# Mutating a minibinder against the molybdopterin synthase catalytic subunit

The target is the molybdopterin synthase catalytic subunit from an unclassified member of the Bacteroidota.

Target sequence: MINKEILIQGSIKQELVSKVIAETNAGSIGAQSIFLGQVRNDILEGKKVLEIDYSAYEEMVKIEIDKIFAHIKSTYDDVQKVYIRHSVGKVKAGEHSLFVFVACGHRRQAFKAVEEIVDLIKEKLPVWKKEILDDGGHVWTEN

Starting binder sequence: MTIAEVLREEVGLPKANADEFAERIEEIANGDERLVRSILKRSRMIGELNGDNVEGTVSEVGRFLDFLAEVMQ

The predicted pose of the binder on its target:
């Protein structure tokens, strides 16, 4: 089972993560693995990042996420559910901007699939970050 | 390679479009080489998706650059 709408406005809330965990209770599942991407207070050009404003080119996001799902489905025969949310808009330091959830019969593929999904998202999804600094300025970065 | 050369040789754009889009990419990136690489990477992916459909590549890269110009003002 795979969600098709992965973009979400604002930060990823703990309640959403808890809901996906709780809903994933089939007796065939022996492992759930989760990656949470969190915004850091990085120092860029001598200034502290307070938040990131994420922009995504939605047309290509849809194309790339479908490729990722097809690849995971073809590569991992023990993956029973994938759930992905990526923030758009502003996310404060300390909050989460990427949620990747994988449920499998056993732990081996749960670990491998979640890692590969995160790597593919970082490599393939057309997302740009406006890093908002504590002096009111900003820096553009990619994933 | 220059931005225009990448757009012609790796993305598959005609010279006139490549020259125009290179100027737009320079304006968007404003000297940020990492941002240029990011934009060119996505332009290559658009070219790959369109294959020999040159009109499609021109249209879709153009719309992508329109999006970036609006976002990165």
């Amino acid at each position: 089972m795979i969600n098709k709408e992965i973009l979400i406005q604002g930060s990823i809330k703990q309640e959403l993560v808890s809901k996906v965990i709780a809903e994933t209770n089939a007796g065939s599942i022996g492992a759930q693995s989760i990656f949470l991407g969190q915004v850091r207070n990085d120092i860029l050009e001598g200034k502290k990042v307070l938040e990131i404003d994420y922009s995504a080119y939605e047309e290509m996001v849809k194309i790339e996420i479908d490729k990722i799902f097809a690849h995971i489905k073809s590569t991992y025969d023990d993956v029973q559910k994938v759930y992905i949310r990526h923030s758009v808009g502003k996310v404060k330091a300390g909050e989460h901007s990427l949620f990747v959830f994988v449920a499998c019969g056993h732990r081996r593929q749960a670990f491998k699939a979640v890692e590969e999904i995160v790597d593919l998202i970082k490599e393939k999804l057309p997302v740009w970050k406006k890093e908002i600094l504590d002096d009111g300025g900003h820096v553009w970065t990619e994933n | 390679m220059t931005i225009a050369e990448v757009l012609r040789e790796e993305v598959g754009l005609p010279k006139a479009n490549a020259d125009e889009f290179a100027e737009r990419i320079e304006e968007i990136a404003n000297g940020d080489e990492r941002l240029v690489r990011s934009i060119l990477k996505r332009s290559r992916m658009i070219g790959e998706l369109n294959g020999d459909n040159v009109e499609g590549t021109v249209s879709e890269v153009g719309r992508f650059l329109d999006f970036l110009a609006e976002v990165m003002q």

All structures and effects on binding here are a prediction model's plausible guesses, not measurements.

## Ile46→Val/Leu49→Gln/Arg63→Gln

Ile46→Val/Leu49→Gln/Arg63→Gln is a predicted loss against the starting binder, which remains the parent, the design on which new variants are built. Val46 still rests against the target's Met60, but Gln49 only grazes the target's Ile63, where leucine packed. Neutral Gln63 gives up the salt bridge to the target's Glu59. Either lost contact could matter, and this variant cannot separate them.

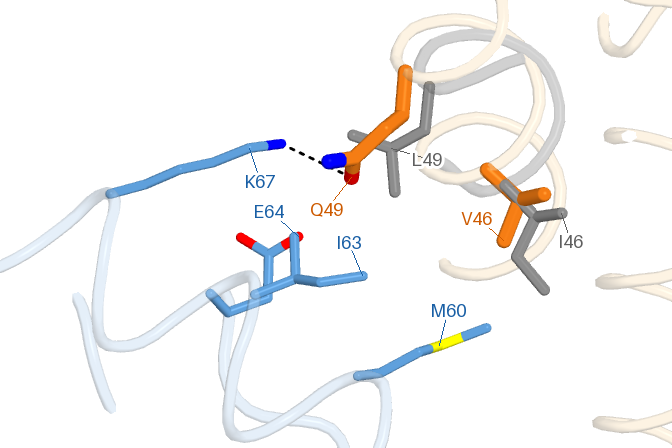
Leu49→Gln and Ile46→Val, with old side chains in gray, new ones in orange, and the target's Met60, Ile63, Glu64 and Lys67 in blue. Only one of the repeated predictions is pictured each time, with dashes for its possible hydrogen bonds; a bond that most other predictions lack is treated as absent in the text.

## Met45→Ile/Leu49→Asp/Met72→Phe

Together, Met45→Ile/Leu49→Asp/Met72→Phe are expected to hurt. Met45 spans the target's Met60, Glu64 and Lys124, whereas the shorter, branched isoleucine reaches only Met60. Asp49 trades packing against the target's Ile63 for a salt bridge to its Lys67, but also sits near its Glu64, where repulsion may offset that attraction. Phe72 keeps methionine's partners.

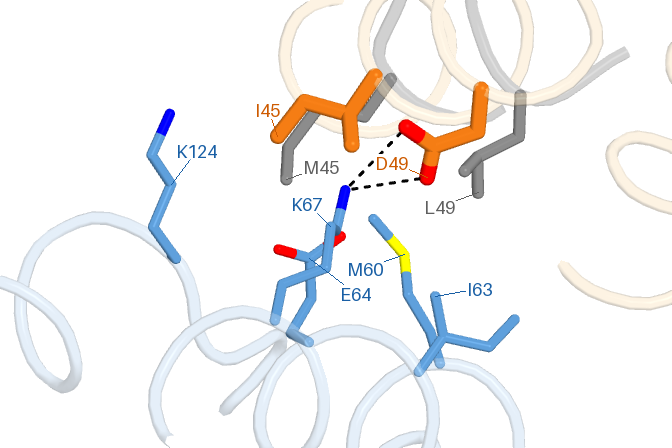
Met45→Ile and Leu49→Asp beside the target's Met60, Ile63, Glu64, Lys67 and Lys124.

## Leu35→Gln

Leu35→Gln underperforms the parent in silico. Both side chains at this helix 3 position merely brush the target's Trp128 and Trp140. The cost may be indirect: the binder's Ser38 loses its hydrogen bond to Trp128, and its Met72 no longer lies against that ring.

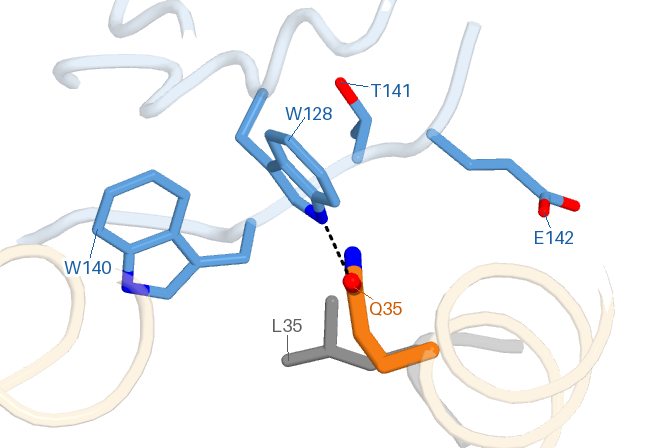
Leu35→Gln near the target's Trp128, Trp140, Thr141 and Glu142.

## Met72→Phe

On its own, Met72→Phe is predicted to destabilize the complex. Either residue on helix 4 touches the target's Trp128 and Trp140, so the local contacts do not explain the result. Farther away, the binder's Arg42 loses its packing against the target's Lys124 and Leu125.

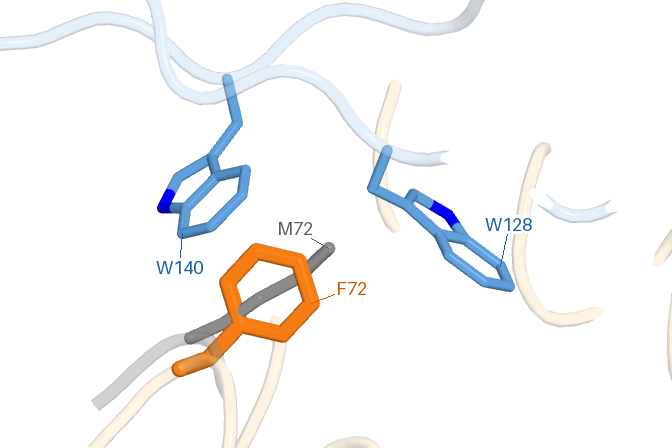
Met72→Phe with the target's Trp128 and Trp140.

## Met45→Gln/Glu60→Arg/Phe67→Met

Met45→Gln/Glu60→Arg/Phe67→Met is predicted to be about neutral, and the parent is kept. Arg60 replaces a like-charge pairing with a salt bridge to the target's Glu59. Gln45 hydrogen-bonds to the target's Glu64 and Lys124 backbone. Met67, however, loses the target's Ala56 and Trp128, retaining only Tyr57. New polar contacts and lost packing may cancel out.

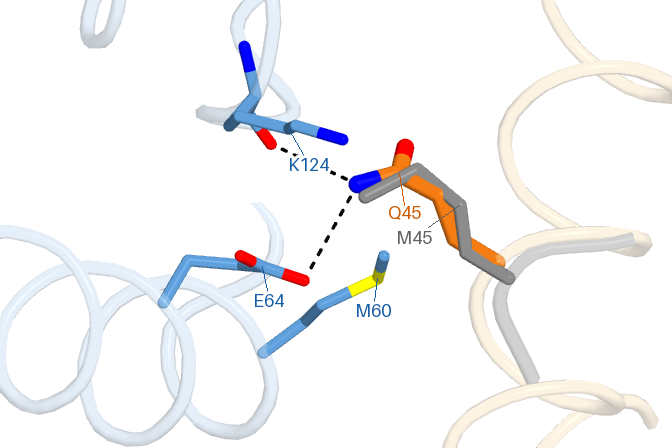
Met45→Gln among the target's Met60, Glu64 and Lys124.

## Ile46→Leu/Glu60→Val/Phe67→Tyr

The Ile46→Leu/Glu60→Val/Phe67→Tyr variant is expected to be a weaker binder. Leu46 still meets the target's Met60, while Val60 removes the negative charge near the target's Glu59 but makes little contact. Tyr67 gains a hydrogen bond to the target's Ala56 backbone and loses its Trp128. Accommodating the hydroxyl may draw the ring away from useful packing, although that mutation is not isolated.

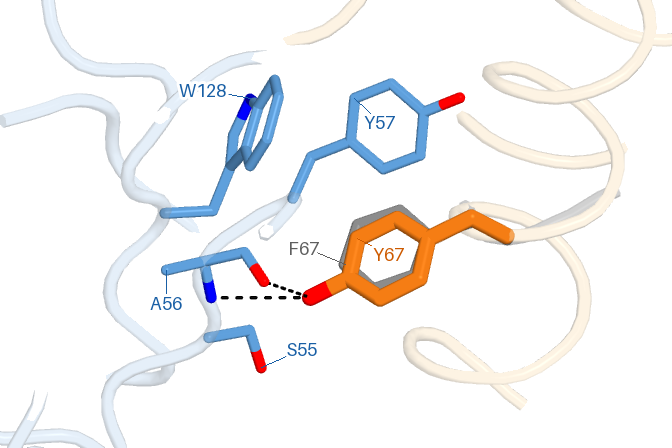
Phe67→Tyr beside the target's Ser55, Ala56, Tyr57 and Trp128.

## Arg42→Ala/Ile46→Phe/Leu68→Phe

A predicted loss follows from Arg42→Ala/Ile46→Phe/Leu68→Phe. Arg42 lies along the target's Lys124, Leu125, Pro126 and Trp128 and hydrogen-bonds to the backbone there. Alanine is too short to keep any of this, a plausible source of the loss. Phe46 adds contact with the target's Tyr57 and Phe68 stays on its Trp128, but the binder's Phe67 and Met72 both lose that tryptophan.

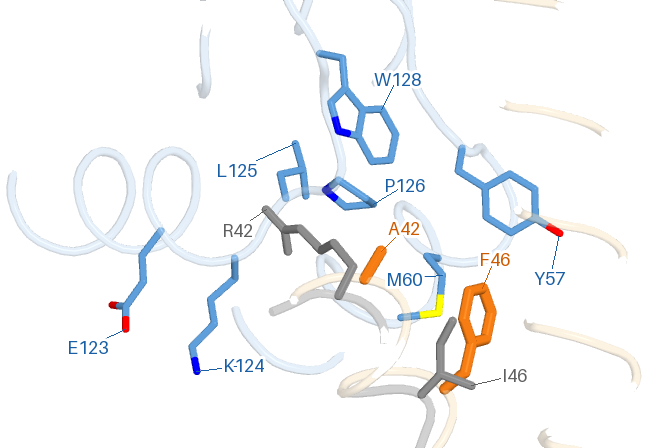
Arg42→Ala and Ile46→Phe with the target's Tyr57, Met60, Glu123 through Pro126, and Trp128.

## Phe67→Leu

Phe67→Leu is expected to hurt badly. The parent's ring on helix 4 sits against the target's Ala56, Tyr57 and Trp128. With leucine, no reliable bound arrangement emerges, so new contacts cannot be read. Hydrophobicity alone seems insufficient at this position.

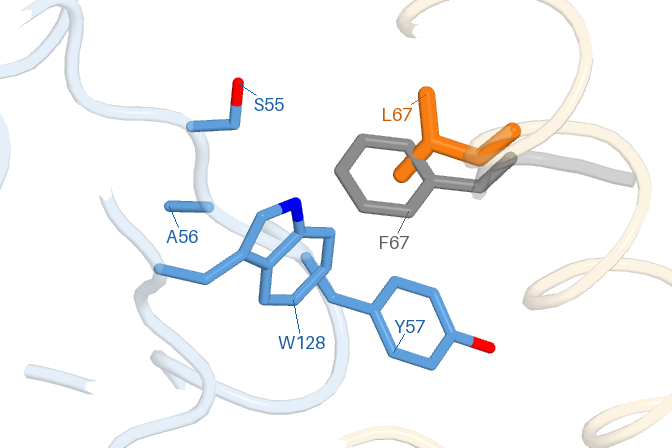
Phe67→Leu with the target's Ser55, Ala56, Tyr57 and Trp128.

## Leu49→Tyr

Leu49→Tyr brings a large predicted gain, and this variant becomes the parent. From helix 3, leucine reaches only the target's Ile63. Tyrosine extends across Met60, Ile63 and Glu64 on the target's helix and hydrogen-bonds to Glu64. A broad ring with a polar tip probably suits this partly greasy, partly acidic surface. The gain comes even though the binder's Arg42 loses some contact with the target's Lys124 and Leu125.

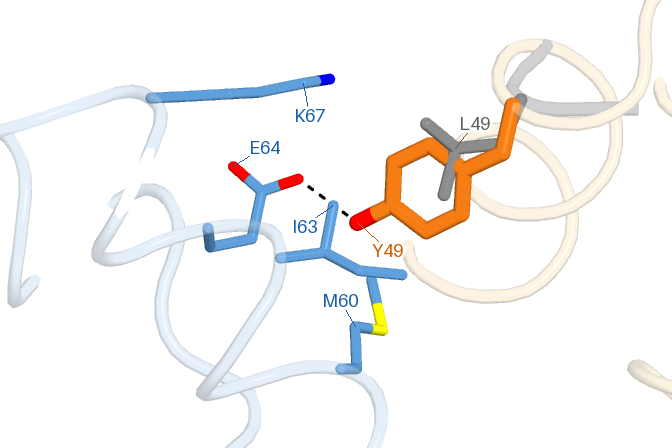
Leu49→Tyr beside the target's Met60, Ile63, Glu64 and Lys67.

## Leu35→Phe/Arg42→Trp/Leu68→Lys

Against the new parent, Leu35→Phe/Arg42→Trp/Leu68→Lys underperforms by a wide margin in silico. Phe35 keeps contact with the target's Trp140, and Trp42 packs broadly but lacks arginine's hydrogen bond to the target's Leu125 backbone. Lys68 leaves the target's Trp128 for a salt bridge with its Glu142, perhaps a poor exchange for nonpolar packing. The binder's Tyr49 also loses its hydrogen bond, so several causes are possible.

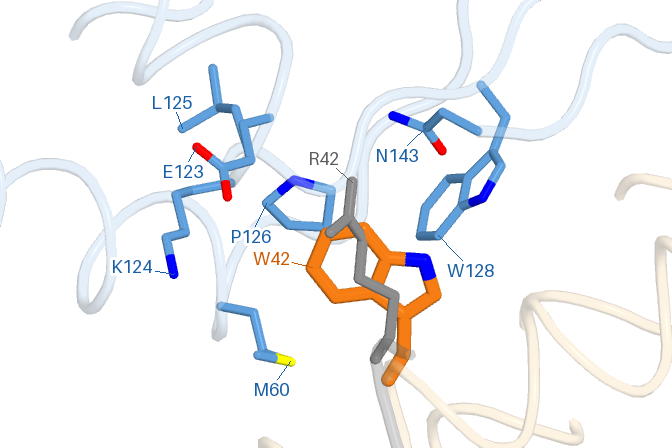
Arg42→Trp with the target's Met60, Glu123 through Pro126, and Trp128.

## Phe67→Met

Phe67→Met alone is predicted to destabilize the complex. The flexible chain keeps the target's Tyr57 but not its Ala56 or Trp128, and the binder's Val71 slips off the target's Ser55. This supports the idea that other mutations compensated for Met67 in the earlier neutral variant, though the parent was different then.

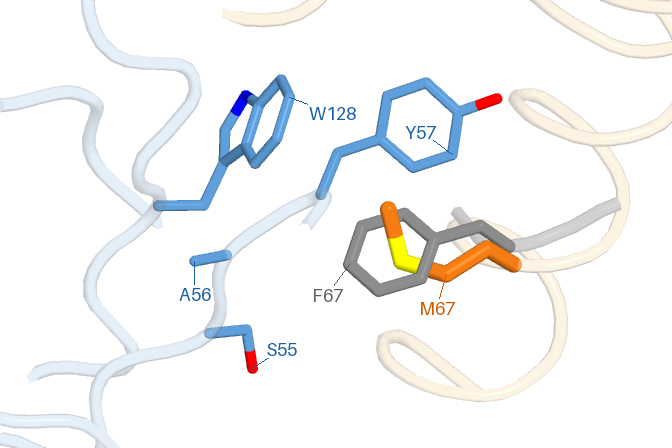
Phe67→Met near the target's Ser55, Ala56, Tyr57 and Trp128.

## Ser38→Ile

With Ser38→Ile, the design is expected to be a much weaker binder. Serine on helix 3 hydrogen-bonds to the target's Trp128 and fits against its Glu142. The variant cannot be placed on the target with confidence. Isoleucine is bulkier and has no hydroxyl, so crowding, the missing bond or both could be responsible.

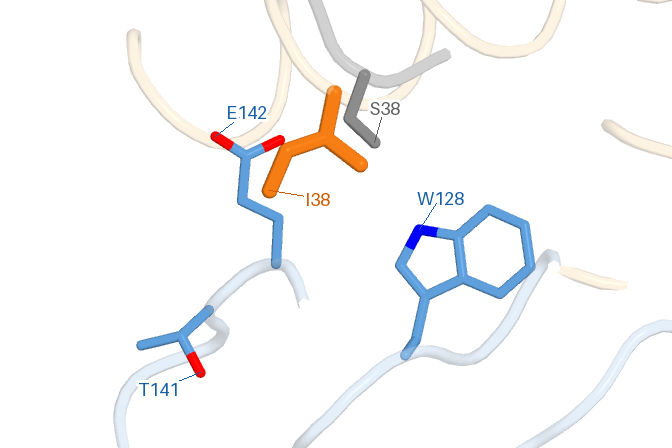
Ser38→Ile with the target's Trp128, Thr141 and Glu142.

## Met45→Tyr/Arg63→Val/Met72→Phe

Met45→Tyr/Arg63→Val/Met72→Phe is a large predicted loss. The modelled complex is too uncertain to interpret, leaving only the parent's contacts as a guide. Valine cannot keep the salt bridge to the target's Glu59, and a rigid tyrosine may not fit where Met45 meets the target's Met60, Glu64 and Lys124. Phe72 was already unfavorable alone.

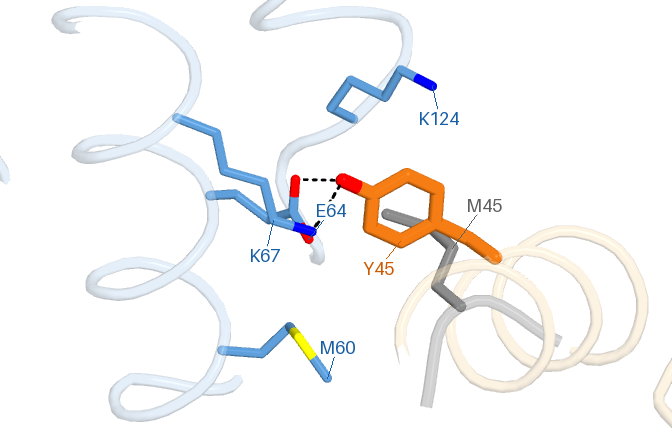
Met45→Tyr with the target's Met60, Glu64, Lys67 and Lys124.

## Ala16→Glu/Arg42→His/Phe64→Leu

Ala16→Glu/Arg42→His/Phe64→Leu outperforms the parent in silico, and all three mutations are carried forward alongside Tyr49. His42 preserves packing with the target's Met60, Pro126 and Trp128, without arginine's backbone hydrogen bond. Leu64 keeps the target's Tyr57 and releases its Trp128, while position 16 on helix 2 has no lasting target contact either way.

The binder's Ile46 regains the target's Met60, so the smaller side chains may let the helices settle differently. Still, the contacts do not clearly explain the gain, and no single mutation can take the credit.

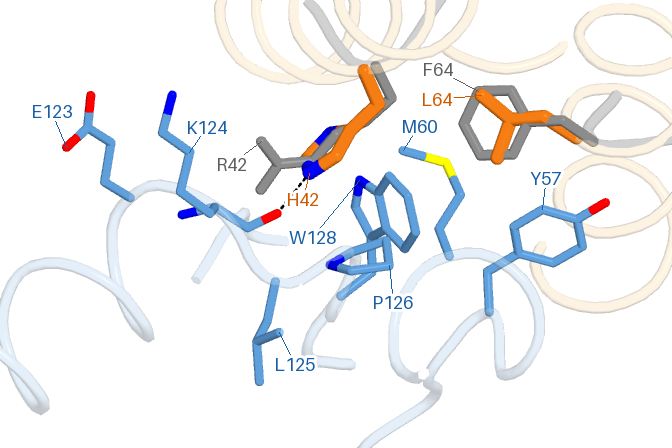
Arg42→His and Phe64→Leu with the target's Tyr57, Met60, Glu123 through Pro126, and Trp128.

## Leu35→Ser/His42→Trp/Tyr49→Asp

Leu35→Ser/His42→Trp/Tyr49→Asp is predicted to destabilize the complex severely. Ser35 no longer reaches the target's Trp140. Asp49 gives up tyrosine's packing and hydrogen bond, pairing with the target's Lys67 while again placing a negative charge near its Glu64. Trp42 adds contact with the target's Lys124 and Leu125, but that does not rescue the variant.

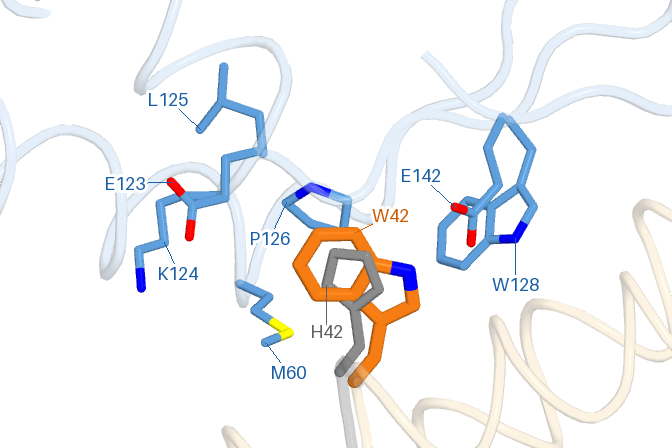
His42→Trp beside the target's Met60, Glu123 through Pro126, Trp128 and Glu142.

## His42→Phe/Tyr49→Arg/Gly62→Ala

Little change is predicted for His42→Phe/Tyr49→Arg/Gly62→Ala, so the parent stays. Phe42 adds the target's Lys124 and Leu125 to histidine's partners. Arg49 packs only against the target's Ile63 and brings a positive charge near its Lys67, while Ala62 makes no stable contact. Wider packing at binder position 42 may balance what is lost at 49.

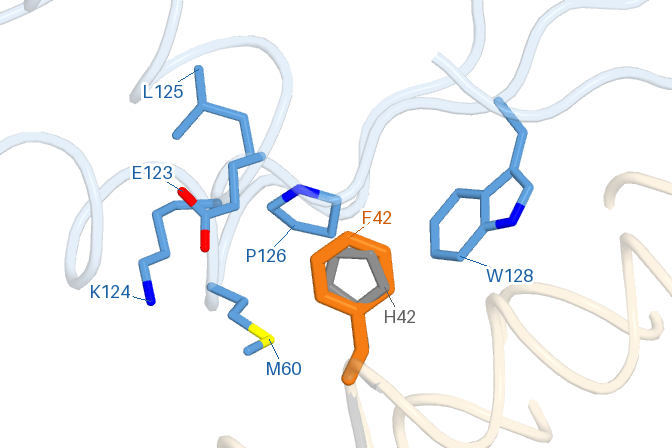
His42→Phe with the target's Met60, Glu123 through Pro126, and Trp128.

## Tyr49→Trp

Tyr49→Trp is expected to hurt. Despite its larger ring system, tryptophan touches only the target's Ile63, losing the packing with its Met60 and Glu64 and the hydrogen bond to Glu64. Tyrosine's advantage therefore seems to come from its shape and hydroxyl more than from aromatic bulk.

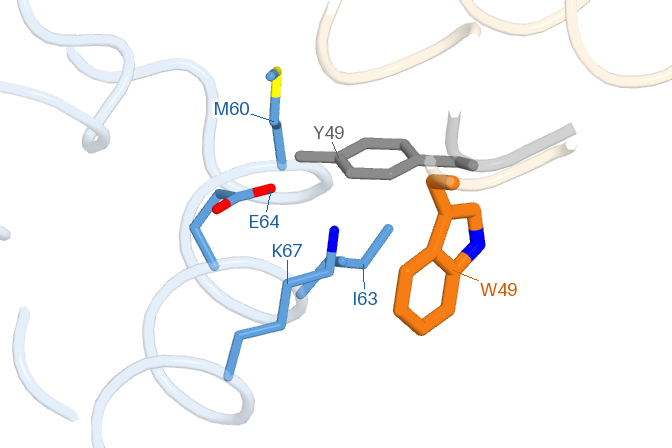
Tyr49→Trp beside the target's Met60, Ile63, Glu64 and Lys67.

## Thr2→Ser/His42→Tyr/Met72→Phe

Thr2→Ser/His42→Tyr/Met72→Phe roughly matches the parent in silico and is not adopted. Tyr42 packs more widely than histidine and hydrogen-bonds to the backbone of the target's Lys124 and Leu125. Meanwhile, the binder's Leu35, Ser38 and Met45 each lose some packing. Ser2 has no steady part in the interface, and Phe72 keeps methionine's partners. A benefit from Tyr42 could be masked by Phe72, but this remains untested.

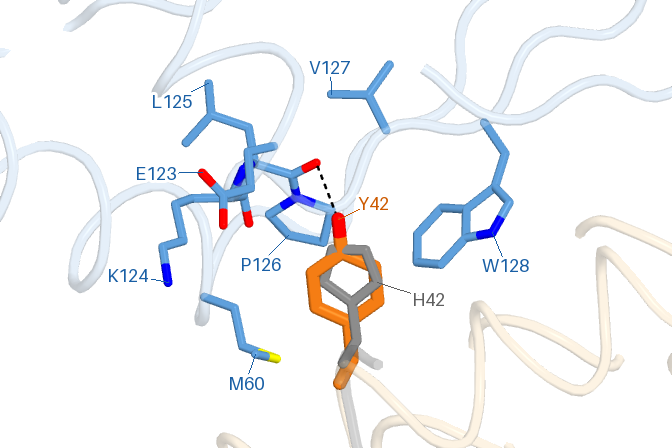
His42→Tyr with the target's Met60 and Glu123 through Trp128.

## Phe67→Ile

Phe67→Ile produces a large predicted loss. In this parent, phenylalanine covers the target's Ser55, Ala56, Tyr57 and Trp128, of which isoleucine retains only Tyr57. The binder's His42, Met45 and Tyr49 also lose the target's Met60, suggesting that the ring on helix 4 helps seat helix 3 as well.

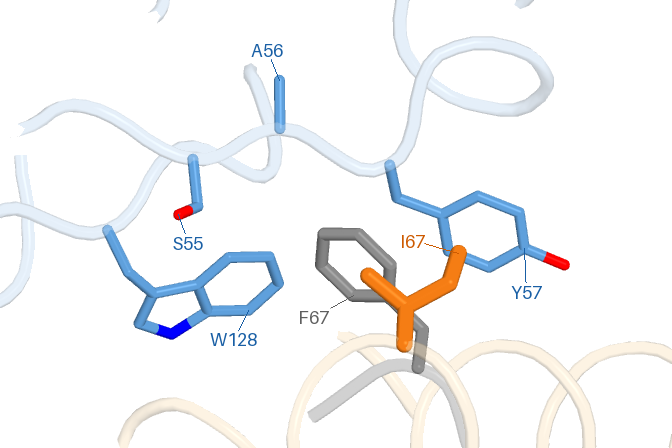
Phe67→Ile near the target's Ser55, Ala56, Tyr57 and Trp128.

## The resulting design

The best design carries Ala16→Glu/Arg42→His/Leu49→Tyr/Phe64→Leu and is expected to be a much stronger binder than the starting one. Its interface is predicted with confidence.

Final sequence: MTIAEVLREEVGLPKENADEFAERIEEIANGDERLVRSILKHSRMIGEYNGDNVEGTVSEVGRLLDFLAEVMQ

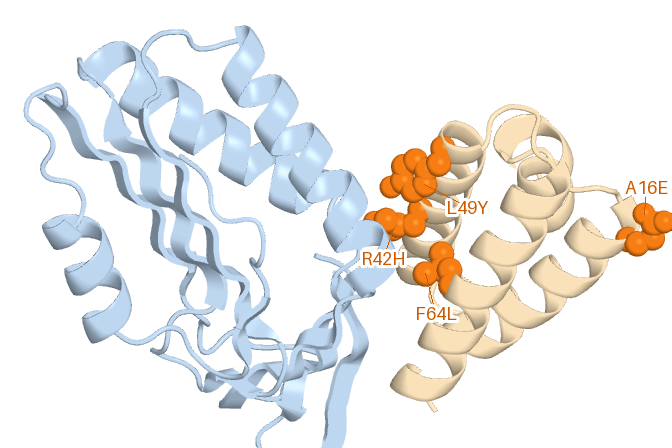
The whole final complex, with the target in pale blue, the binder in pale orange and the side chains that differ from the start as orange spheres.

## What this target wants from a binder

The predictions favor a binder whose helices 3 and 4 cover the target's nonpolar surface from Ile63 and Met60 across Tyr57 to Trp128 and Trp140. Single mutations give the clearest guidance. Binder position 49 does best with tyrosine, which both packs and hydrogen-bonds to the target's Glu64. Position 67 favors phenylalanine, bridging the target's Tyr57 and Trp128, over leucine, isoleucine or methionine. Small, polar Ser38 is strongly preferred to isoleucine, while Leu35 is preferred to glutamine and Met72 to phenylalanine.

Combined mutations offer softer guidance. Binder position 42 appears to accept histidine, arginine, phenylalanine or tyrosine against the target's Pro126 and Trp128, whereas alanine and tryptophan occur only in variants with predicted losses. The predictions also lean toward keeping the binder's long, flexible Met45, nonpolar residues at 46, 64 and 68, and Arg63 opposite the target's Glu59.

They discourage trading nonpolar packing for a salt bridge, as in the variants with Asp49 or Lys68, and adding bulk for its own sake, as with Trp49.